# Reading mutations in a minibinder against an AraC-type protein

The starting design is a 94-residue minibinder that lays three of its helices against a mostly helical target, a bacterial AraC-type helix-turn-helix protein. Every structure and effect described here comes from computational prediction, not measurement.

Target sequence: MSASSFHKHFRAVTSLSPLQFQKQLRLIEARRLMLAAGNTASSAAFAVGYESVPQFTREYRRMFGLPPARDMEAAKEKVRAAA

Starting design: MSESDDEIVPIKFELKDKSGESVKVTVRAKRSKLKDPDVAIKLESFIEMLERRLSETDDPEKKKALKAFLRSPRNQEQFRKFINDDDIEIEVED

Computed backbone of the complex, before any changes:
Amino acid sequence: MSASSFHKHFRAVTSLSPLQFQKQLRLIEARRLMLAAGNTASSAAFAVGYESVPQFTREYRRMFGLPPARDMEAAKEKVRAAA
Amino acid sequence: MSESDDEIVPIKFELKDKSGESVKVTVRAKRSKLKDPDVAIKLESFIEMLERRLSETDDPEKKKALKAFLRSPRNQEQFRKFINDDDIEIEVED
């Protein structure tokens, strides 16, 4: 395996590294705090270790497809539509 | 429902890639844990994340990497700690 081929395979694997997974779990916990505990997006971001609400918002949107406020609105619409 | 609450039950998910091909994921957990609303939110969010990442690709190498990620004992152990459930297991079909 050439050095270039190794680095290509290594990058593909590390995009799913334990550090990347830890960030995904923090975003899931932030979502739980907003859905179950009533946290604001700001307080959820800080609770899970973000120091920047704009950074939290970007990463949340990449993971869930919507920024936090829109995701909470969508969750409320689901409850209303099911009723 | 005391007796059935300790039972390990499978939950099967069929996740579609960009081309509509399926990746089948089975989560095995205690019935009592699946009734916990906090666990339900965490598990549903995890599955949604997988669906979103899978829907962005039909690249066999990225799908292979996602399956390896899910099969990783280290990642499964990290997920067990996150859910606070030592018995939860994730299985991916080839």

The binder's helix 2 runs along the target's Ile28, Arg31, Arg32 and Phe64, while helices 3 and 4 gather around the target's Leu16, Phe21 and Leu25. Each mutant is made from, and compared with, the best design so far, called the incumbent. Mutated residues are always the binder's, and the partners they touch are the target's.

## K42R/E48D/N75V/F79Y

Lys42 lies against the target's Ile28 and Arg32 and pairs with Glu29. Glu48 forms a salt bridge with Arg31, and Asn75 and Phe79 both touch Phe21. What happens when all four change?

Result: The mutant is predicted to bind far worse, and the starting design stays. No reliable pose emerges, so contacts cannot identify the cause.

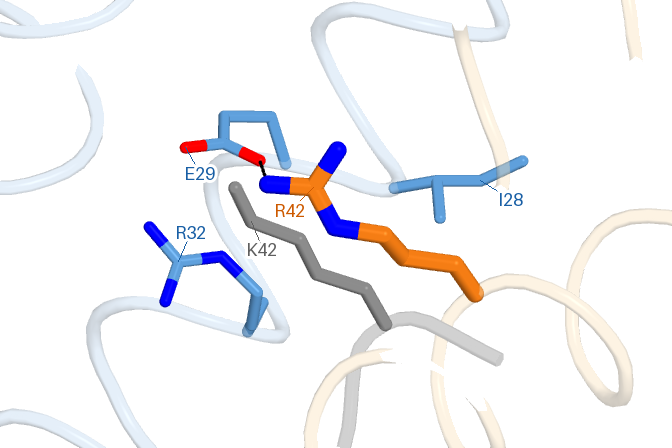
K42R near the target's Ile28, Glu29 and Arg32, with the old side chain gray, the new one orange and target residues blue. Throughout, dashed lines are the polar contacts of just the one model drawn; the description keeps to bonds found in a majority of the models.

## A40K/E48D/L66V/Q78L

Ala40 has no steady partner, Glu48 pairs with the target's Arg31, Leu66 grazes Leu16, and Gln78 rests on Phe21 and Leu25. How does this set fare?

Result: It is predicted to bind better and becomes the incumbent. Leu78 contacts the target's Pro18, Phe21 and Gln22, Asp48 keeps the salt bridge, and Lys40 and Val66 make no steady contact. Leucine plausibly suits this largely nonpolar patch better than an amide does, though its effect is not isolated.

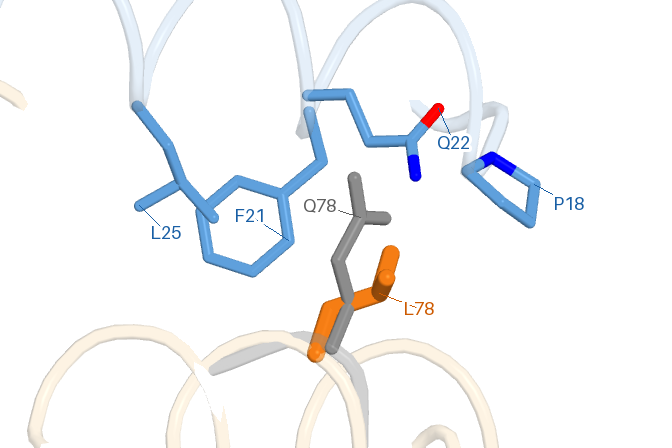
Q78L beside the target's Pro18, Phe21, Gln22 and Leu25.

## I41L/F46D/D59P/F69R

Ile41 touches the target's Arg32 and Leu35, Phe46 meets Phe21, and Phe69 spans Leu16 and Phe21. Asp59 sits in a loop without a steady partner. What follows from replacing them?

Result: Predicted binding is far worse, with no dependable pose. Putting two charges against the target's hydrophobic Phe21 patch is a likely cause, since burying a charge strips away its water.

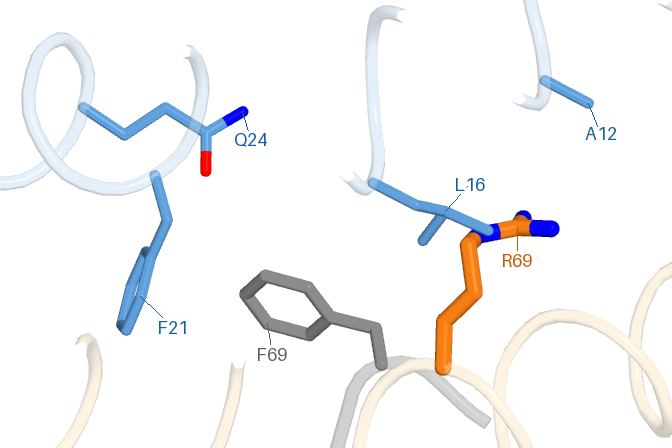
F69R laid onto the earlier design's pose, near the target's Ala12, Leu16, Phe21 and Gln24.

## A65L/L78H

Ala65, in helix 3, touches the target's Leu16, while Leu78 covers Pro18, Phe21 and Gln22. What do a larger residue at 65 and a more polar one at 78 do?

Result: This pair is predicted to bind far worse. Leu65 meets the target's Phe10 and Val13 instead, and His78 loses Gln22. The added bulk may displace helix 3, or histidine may suit the nonpolar patch poorly.

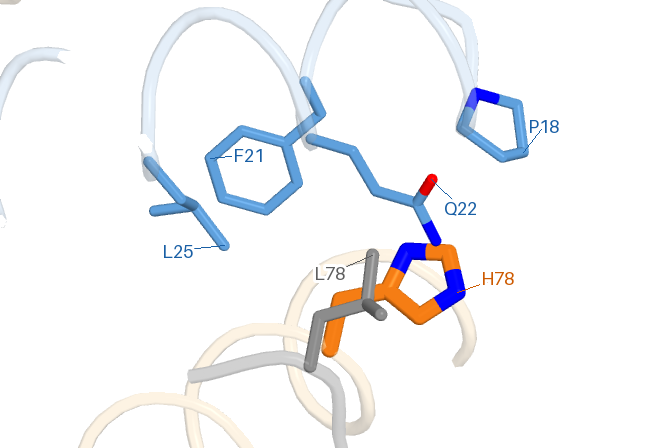
L78H among the target's Pro18, Phe21, Gln22 and Leu25.

## I41M/A65G

The branched Ile41 rests on the target's Arg32 and Leu35, and Ala65 on Leu16. How do two more flexible residues compare?

Result: The model predicts far worse binding and finds no trustworthy pose. Glycine may weaken helix 3, and methionine may fit less snugly, but neither explanation is established.

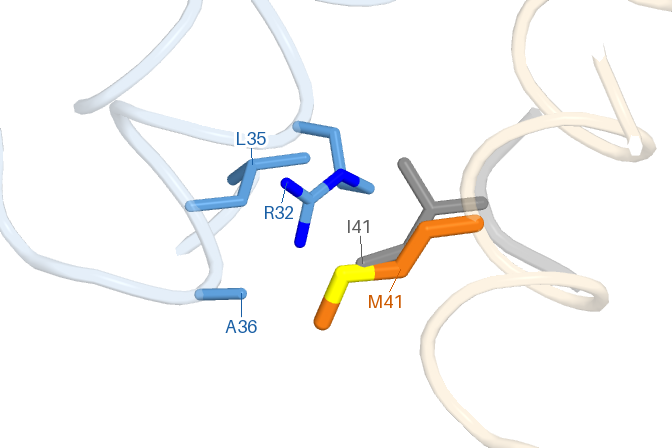
I41M near the target's Arg32, Leu35 and Ala36.

## E44I/K62F

Neither Glu44 in helix 2 nor Lys62 in helix 3 has a steady target contact. What happens when both become hydrophobic?

Result: The mutant is predicted to bind better and takes over as incumbent. Phe62 settles on the target's Ala12 and Leu16, and Ile44 reaches Ala82. The binder's Ile41 also gains Val79, and its Asp48 adds a salt bridge to Lys78. The gain probably comes from widening the interface at both edges.

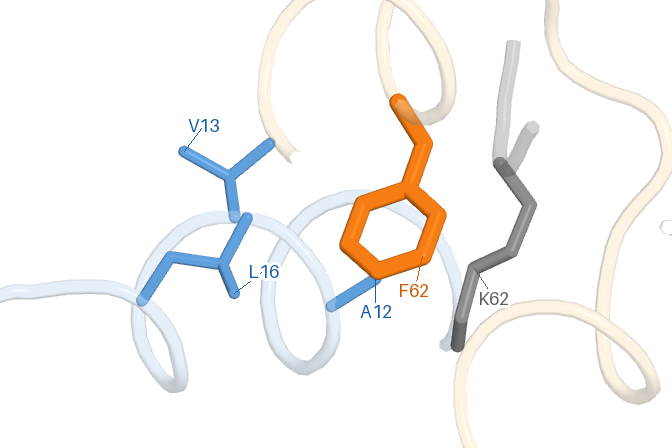
K62F beside the target's Ala12, Val13 and Leu16.

## P37L/R52Y

Pro37, in helix 2, has no steady partner. Arg52 lies on the target's Phe64 and Gly65 and hydrogen-bonds to the backbone of Arg62. What is the effect of changing both?

Result: Predicted binding is better, and both mutations are carried forward. Tyr52 keeps the packing without the hydrogen bond, and Leu37 brushes the target's Ala36 and Val79. The binder's Ser45 adds packing against Arg31, while its Ile44 loses its firm contact with Ala82. Removing proline may steady the helix, but the contacts offer no clear explanation.

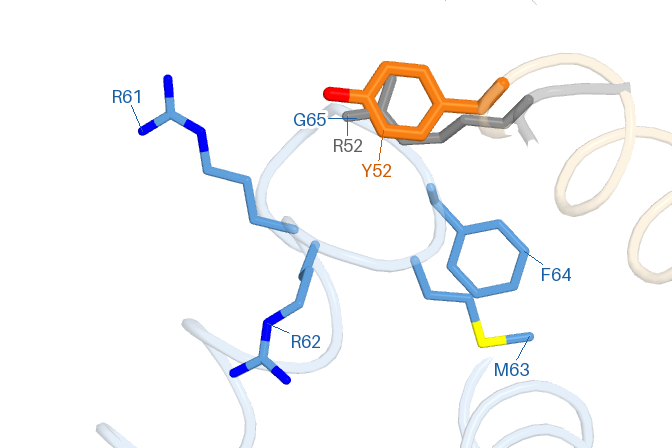
R52Y alongside the target's Arg62, Phe64 and Gly65.

## M49F/F82M

Met49 contacts the target's Gln24 and Met63, and Phe82 contacts Leu25, Ile28 and Glu29. What if the two trade residue types?

Result: Predicted binding is about the same, so the incumbent stays. Phe49 keeps both partners, and Met82 gives up only Glu29. Either hydrophobic side chain appears adequate at each site.

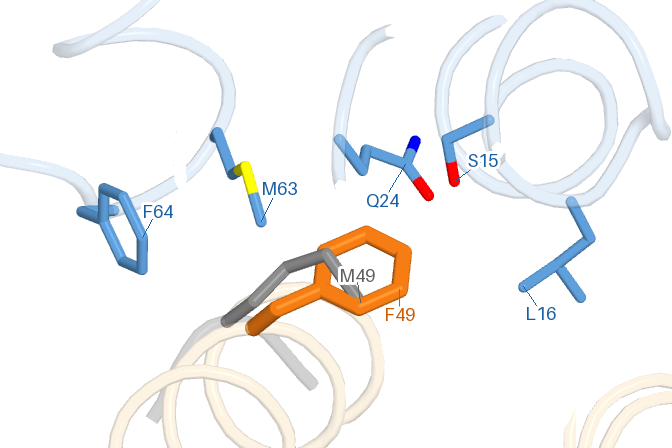
M49F near the target's Gln24, Met63 and Phe64.

## D38Y/F46H

Asp38 forms a salt bridge with the target's Arg32, and Phe46 sits against Phe21 and Ile28. How do tyrosine and histidine perform here?

Result: The mutant is predicted to bind far worse. Tyr38 still touches Arg32 but cannot pair with its charge, and His46 keeps Phe21 but loses Ile28. Either loss could be responsible.

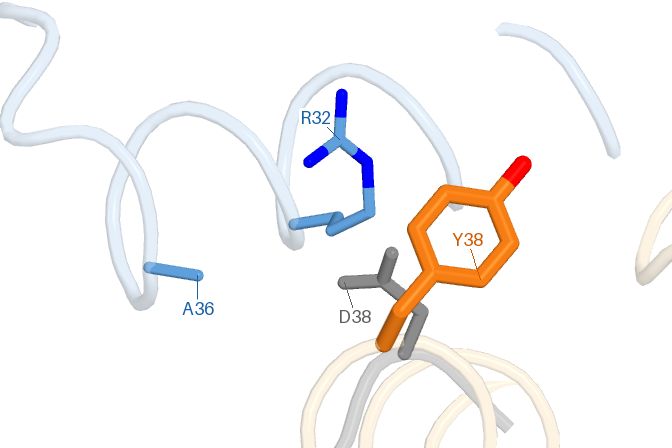
D38Y beside the target's Arg32 and Ala36.

## D48E/M49G

Asp48 bridges the target's Arg31 and Lys78, and Met49 lies on Gln24 and Met63. What comes of lengthening one side chain and removing the other?

Result: Predicted binding hardly changes, and neither mutation is kept. Glu48 holds both salt bridges, while Gly49 only skims the target's Met63 and Phe64. The binder's Arg53 gains a hydrogen bond to Gln24, and its Leu78 loses Gln22. Met49 seems dispensable here, perhaps because the new bond compensates.

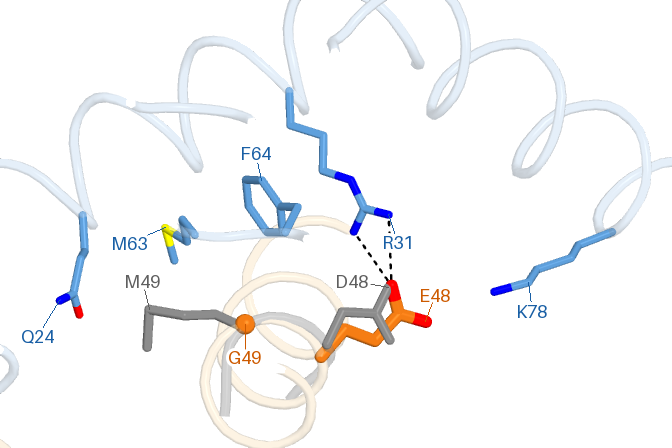
D48E and M49G near the target's Gln24, Arg31, Met63, Phe64 and Lys78.

## Y52R/V66L

Tyr52 covers the target's Phe64 and Gly65, and Val66 grazes Leu16. Does restoring the original residues matter?

Result: The mutant is predicted to bind about as well as the incumbent, which stays. Arg52 recovers its hydrogen bond to the target's Arg62 backbone, Leu66 remains marginal, and the binder's Ser45 loses its packing on Arg31. This suggests that neither Tyr52 nor Val66 was essential to the earlier gains.

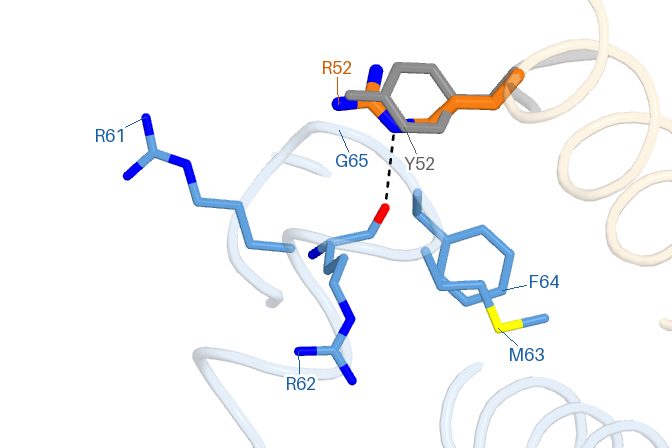
Y52R alongside the target's Arg62, Phe64 and Gly65.

## D38E/I44E

Asp38 pairs with the target's Arg32, while Ile44 lightly touches Arg31, Lys78 and Ala82. What does glutamate do at both positions?

Result: It is predicted to bind worse. Glu38 keeps the salt bridge but comes close to the target's Glu29, and Glu44 merely grazes Arg31. Repulsion from Glu29 and reduced nonpolar contact may both contribute.

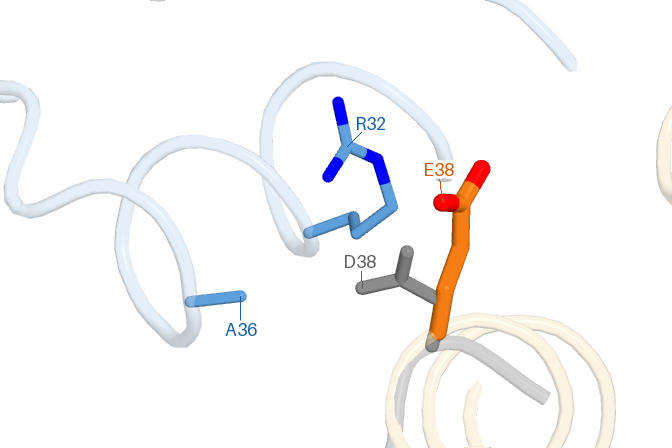
D38E beside the target's Arg32 and Ala36.

## K42P/M49A/E56H/F82W

Lys42 lies on the target's Ile28 and Arg32, Met49 on Gln24 and Met63, and Phe82 on Leu25, Ile28 and Glu29. Glu56 has no steady partner. How does this combination fare?

Result: Far worse binding is predicted. Pro42 loses the target's Ile28, Trp82 loses Glu29, Ala49 touches Met63 and Phe64, and His56 stays out of contact. The binder's Ile41 and Asn75 lose Ala36 and Phe21, respectively. Proline within helix 2 is a strong suspect because it interrupts backbone hydrogen bonding, though tryptophan's bulk may also matter.

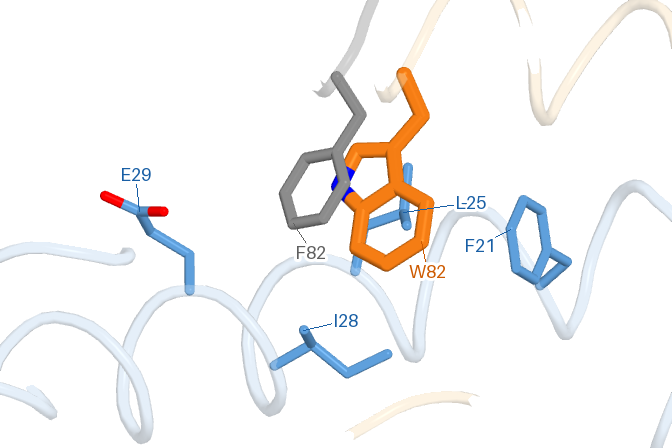
F82W among the target's Phe21, Leu25, Ile28 and Glu29.

## K42R/N75Y

Lys42 rests on the target's Ile28, close to the like-charged Arg32, and Asn75 touches Phe21. What happens when both grow?

Result: The pair is predicted to bind far worse. Arg42 gains a salt bridge to the target's Glu29 but leaves Ile28 and remains near Arg32. Tyr75 keeps Phe21, yet the binder's Phe69, Leu78 and Phe82 each lose a partner. The larger side chains may disturb more packing than one salt bridge can repay.

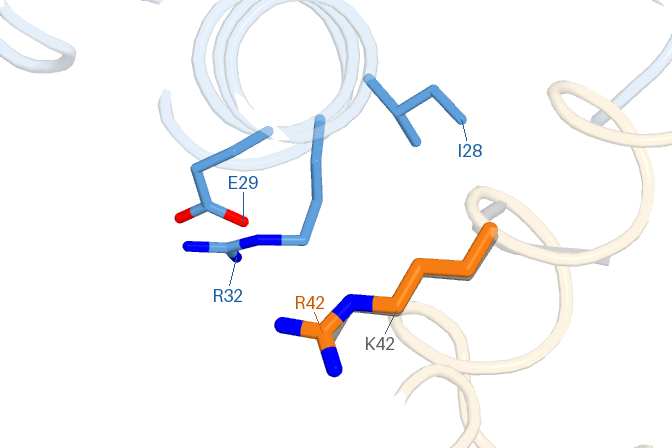
K42R near the target's Ile28, Glu29 and Arg32.

## S45Q/D48Q/A65W/F69W

Ser45 nestles among the target's Ile28, Arg31 and Phe64, hydrogen-bonding to Arg31. Asp48 pairs with Arg31 and Lys78, Ala65 grazes Leu16, and Phe69 covers Leu16 and Phe21. What do four larger residues do?

Result: Predicted binding is far worse, and no convincing pose is found. Crowding is plausible, as is the loss of the charge at 48.

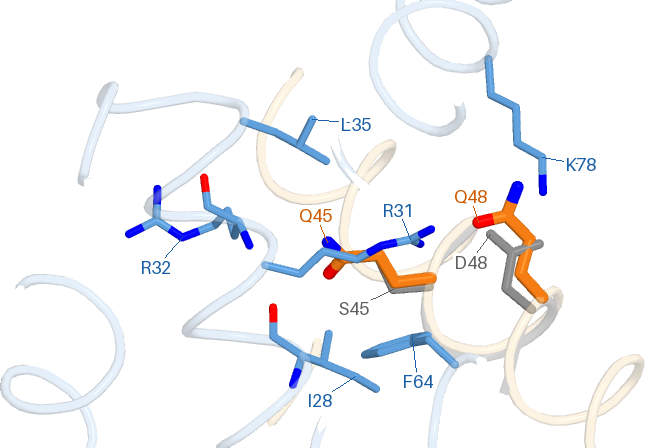
S45Q and D48Q laid onto the earlier design's pose, near the target's Ile28, Arg31, Phe64 and Lys78.

## T57V/F69M

Thr57 sits in a loop with no steady partner, and Phe69 spans the target's Leu16 and Phe21. What is the effect of valine and methionine?

Result: Predicted binding is essentially unchanged, and the incumbent stands. Met69 keeps both partners, and Val57 has none. The binder's Asp48, Arg53 and Phe79 add packing on Arg31, Met63 and Leu25, respectively, without evident benefit. Position 69 apparently does not require a ring.

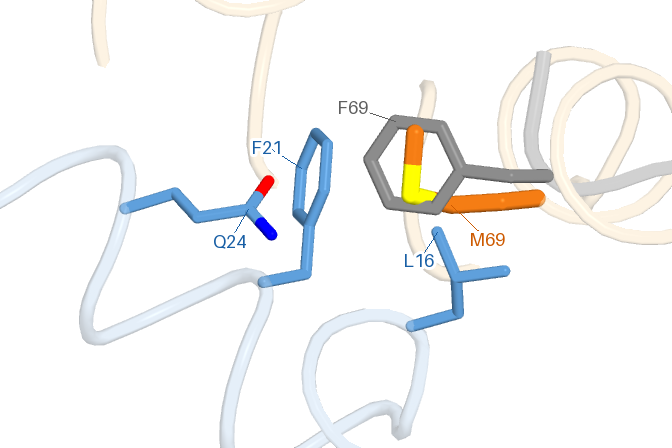
F69M beside the target's Leu16, Phe21 and Gln24.

## I41D/F69Y

Ile41 now contacts the target's Arg32, Leu35, Ala36 and Val79, while Phe69 lies on Leu16 and Phe21. How do more polar replacements fare?

Result: They are predicted to bind far worse. Tyr69 keeps its partners and adds a hydrogen bond to the target's Gln24, but Asp41 only brushes Arg32 and Ala36. The binder's Ser45 also loses Phe64. Lost hydrophobic packing at 41 is the likelier cause, although tyrosine is not cleared.

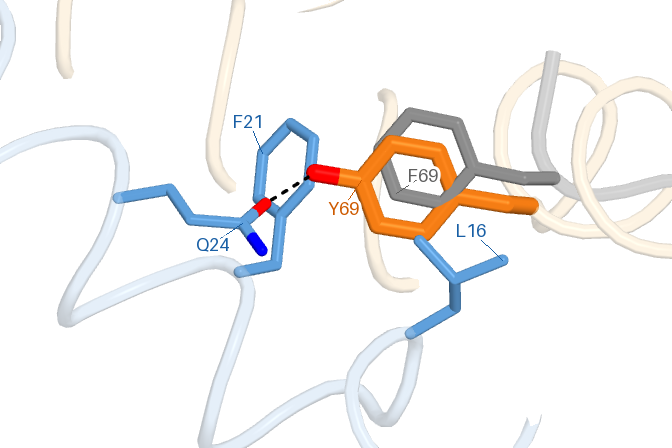
F69Y beside the target's Leu16, Phe21 and Gln24.

## S45W/R74I

Ser45 fits against the target's Ile28, Arg31 and Phe64, and Arg74 touches Pro18. What happens with hydrophobic residues at both?

Result: The mutant is predicted to bind far worse and yields no reliable pose. Tryptophan probably overfills the serine's space and cannot reproduce its hydrogen bond to Arg31. The part played by Ile74 is unknown.

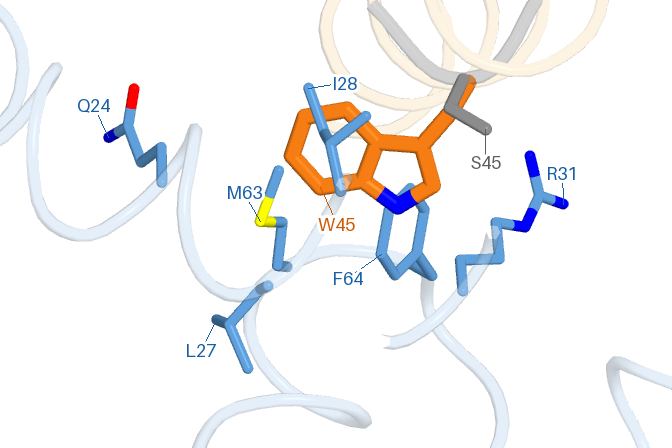
S45W laid onto the earlier design's pose, near the target's Ile28, Arg31 and Phe64.

## K42Y/R53H/F62V/L78Y

Lys42 contacts the target's Ile28 and Arg32, and Arg53 grazes Ser15. Phe62 covers Ala12 and Leu16, while Leu78 meets Phe21 and Gln22. How does this set compare?

Result: Binding is predicted to be far worse. Tyr42 keeps its packing and hydrogen-bonds to the target's Glu29 and Arg32, and His53 skims Arg62 and Met63. However, Val62 loses Leu16 and Tyr78 loses Gln22. Poorer packing may outweigh the new hydrogen bonds.

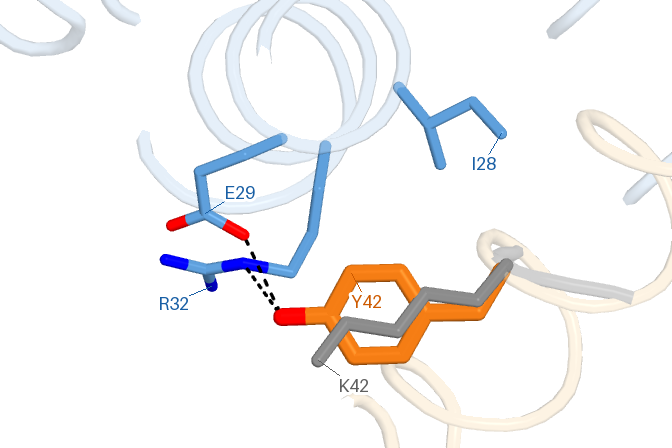
K42Y near the target's Ile28, Glu29 and Arg32.

## The final design

The best design overall carries P37L/A40K/E44I/E48D/R52Y/K62F/L66V/Q78L. It has a confidently modelled interface and is predicted to bind far better than the starting design.

Final design: MSESDDEIVPIKFELKDKSGESVKVTVRAKRSKLKDLDVKIKLISFIDMLEYRLSETDDPEFKKAVKAFLRSPRNQELFRKFINDDDIEIEVED

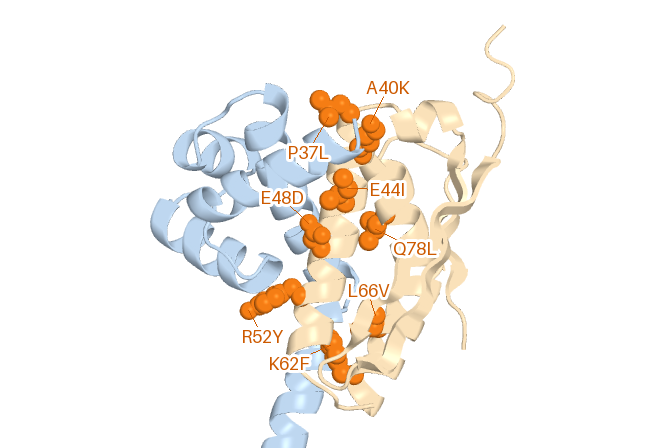
The final complex, with the target pale blue, the binder pale orange and side chains that differ from the start as orange spheres.

## What this target wants

The predictions favor broad hydrophobic coverage of the target's Leu16, Phe21, Leu25 and Ile28, supplied by the binder's Phe46, Phe62, Phe69, Leu78, Phe79 and Phe82. Methionine appears acceptable at 69 or 82. Along helix 2, they favor isoleucine at 41, lysine at 42 and a small serine at 45. Acidic binder residues meet the target's positive charges, with Asp38 facing Arg32 and aspartate or glutamate at 48 facing Arg31 and Lys78. Positions 49 and 52 are more forgiving.

The predictions disfavor charged or polar replacements for the hydrophobic contacts, bulk at 45 or 65, and proline at 42. Extra hydrogen bonds or salt bridges do not rescue mutants that lose packing. Because every mutant combines several mutations, these preferences remain inferences about individual positions.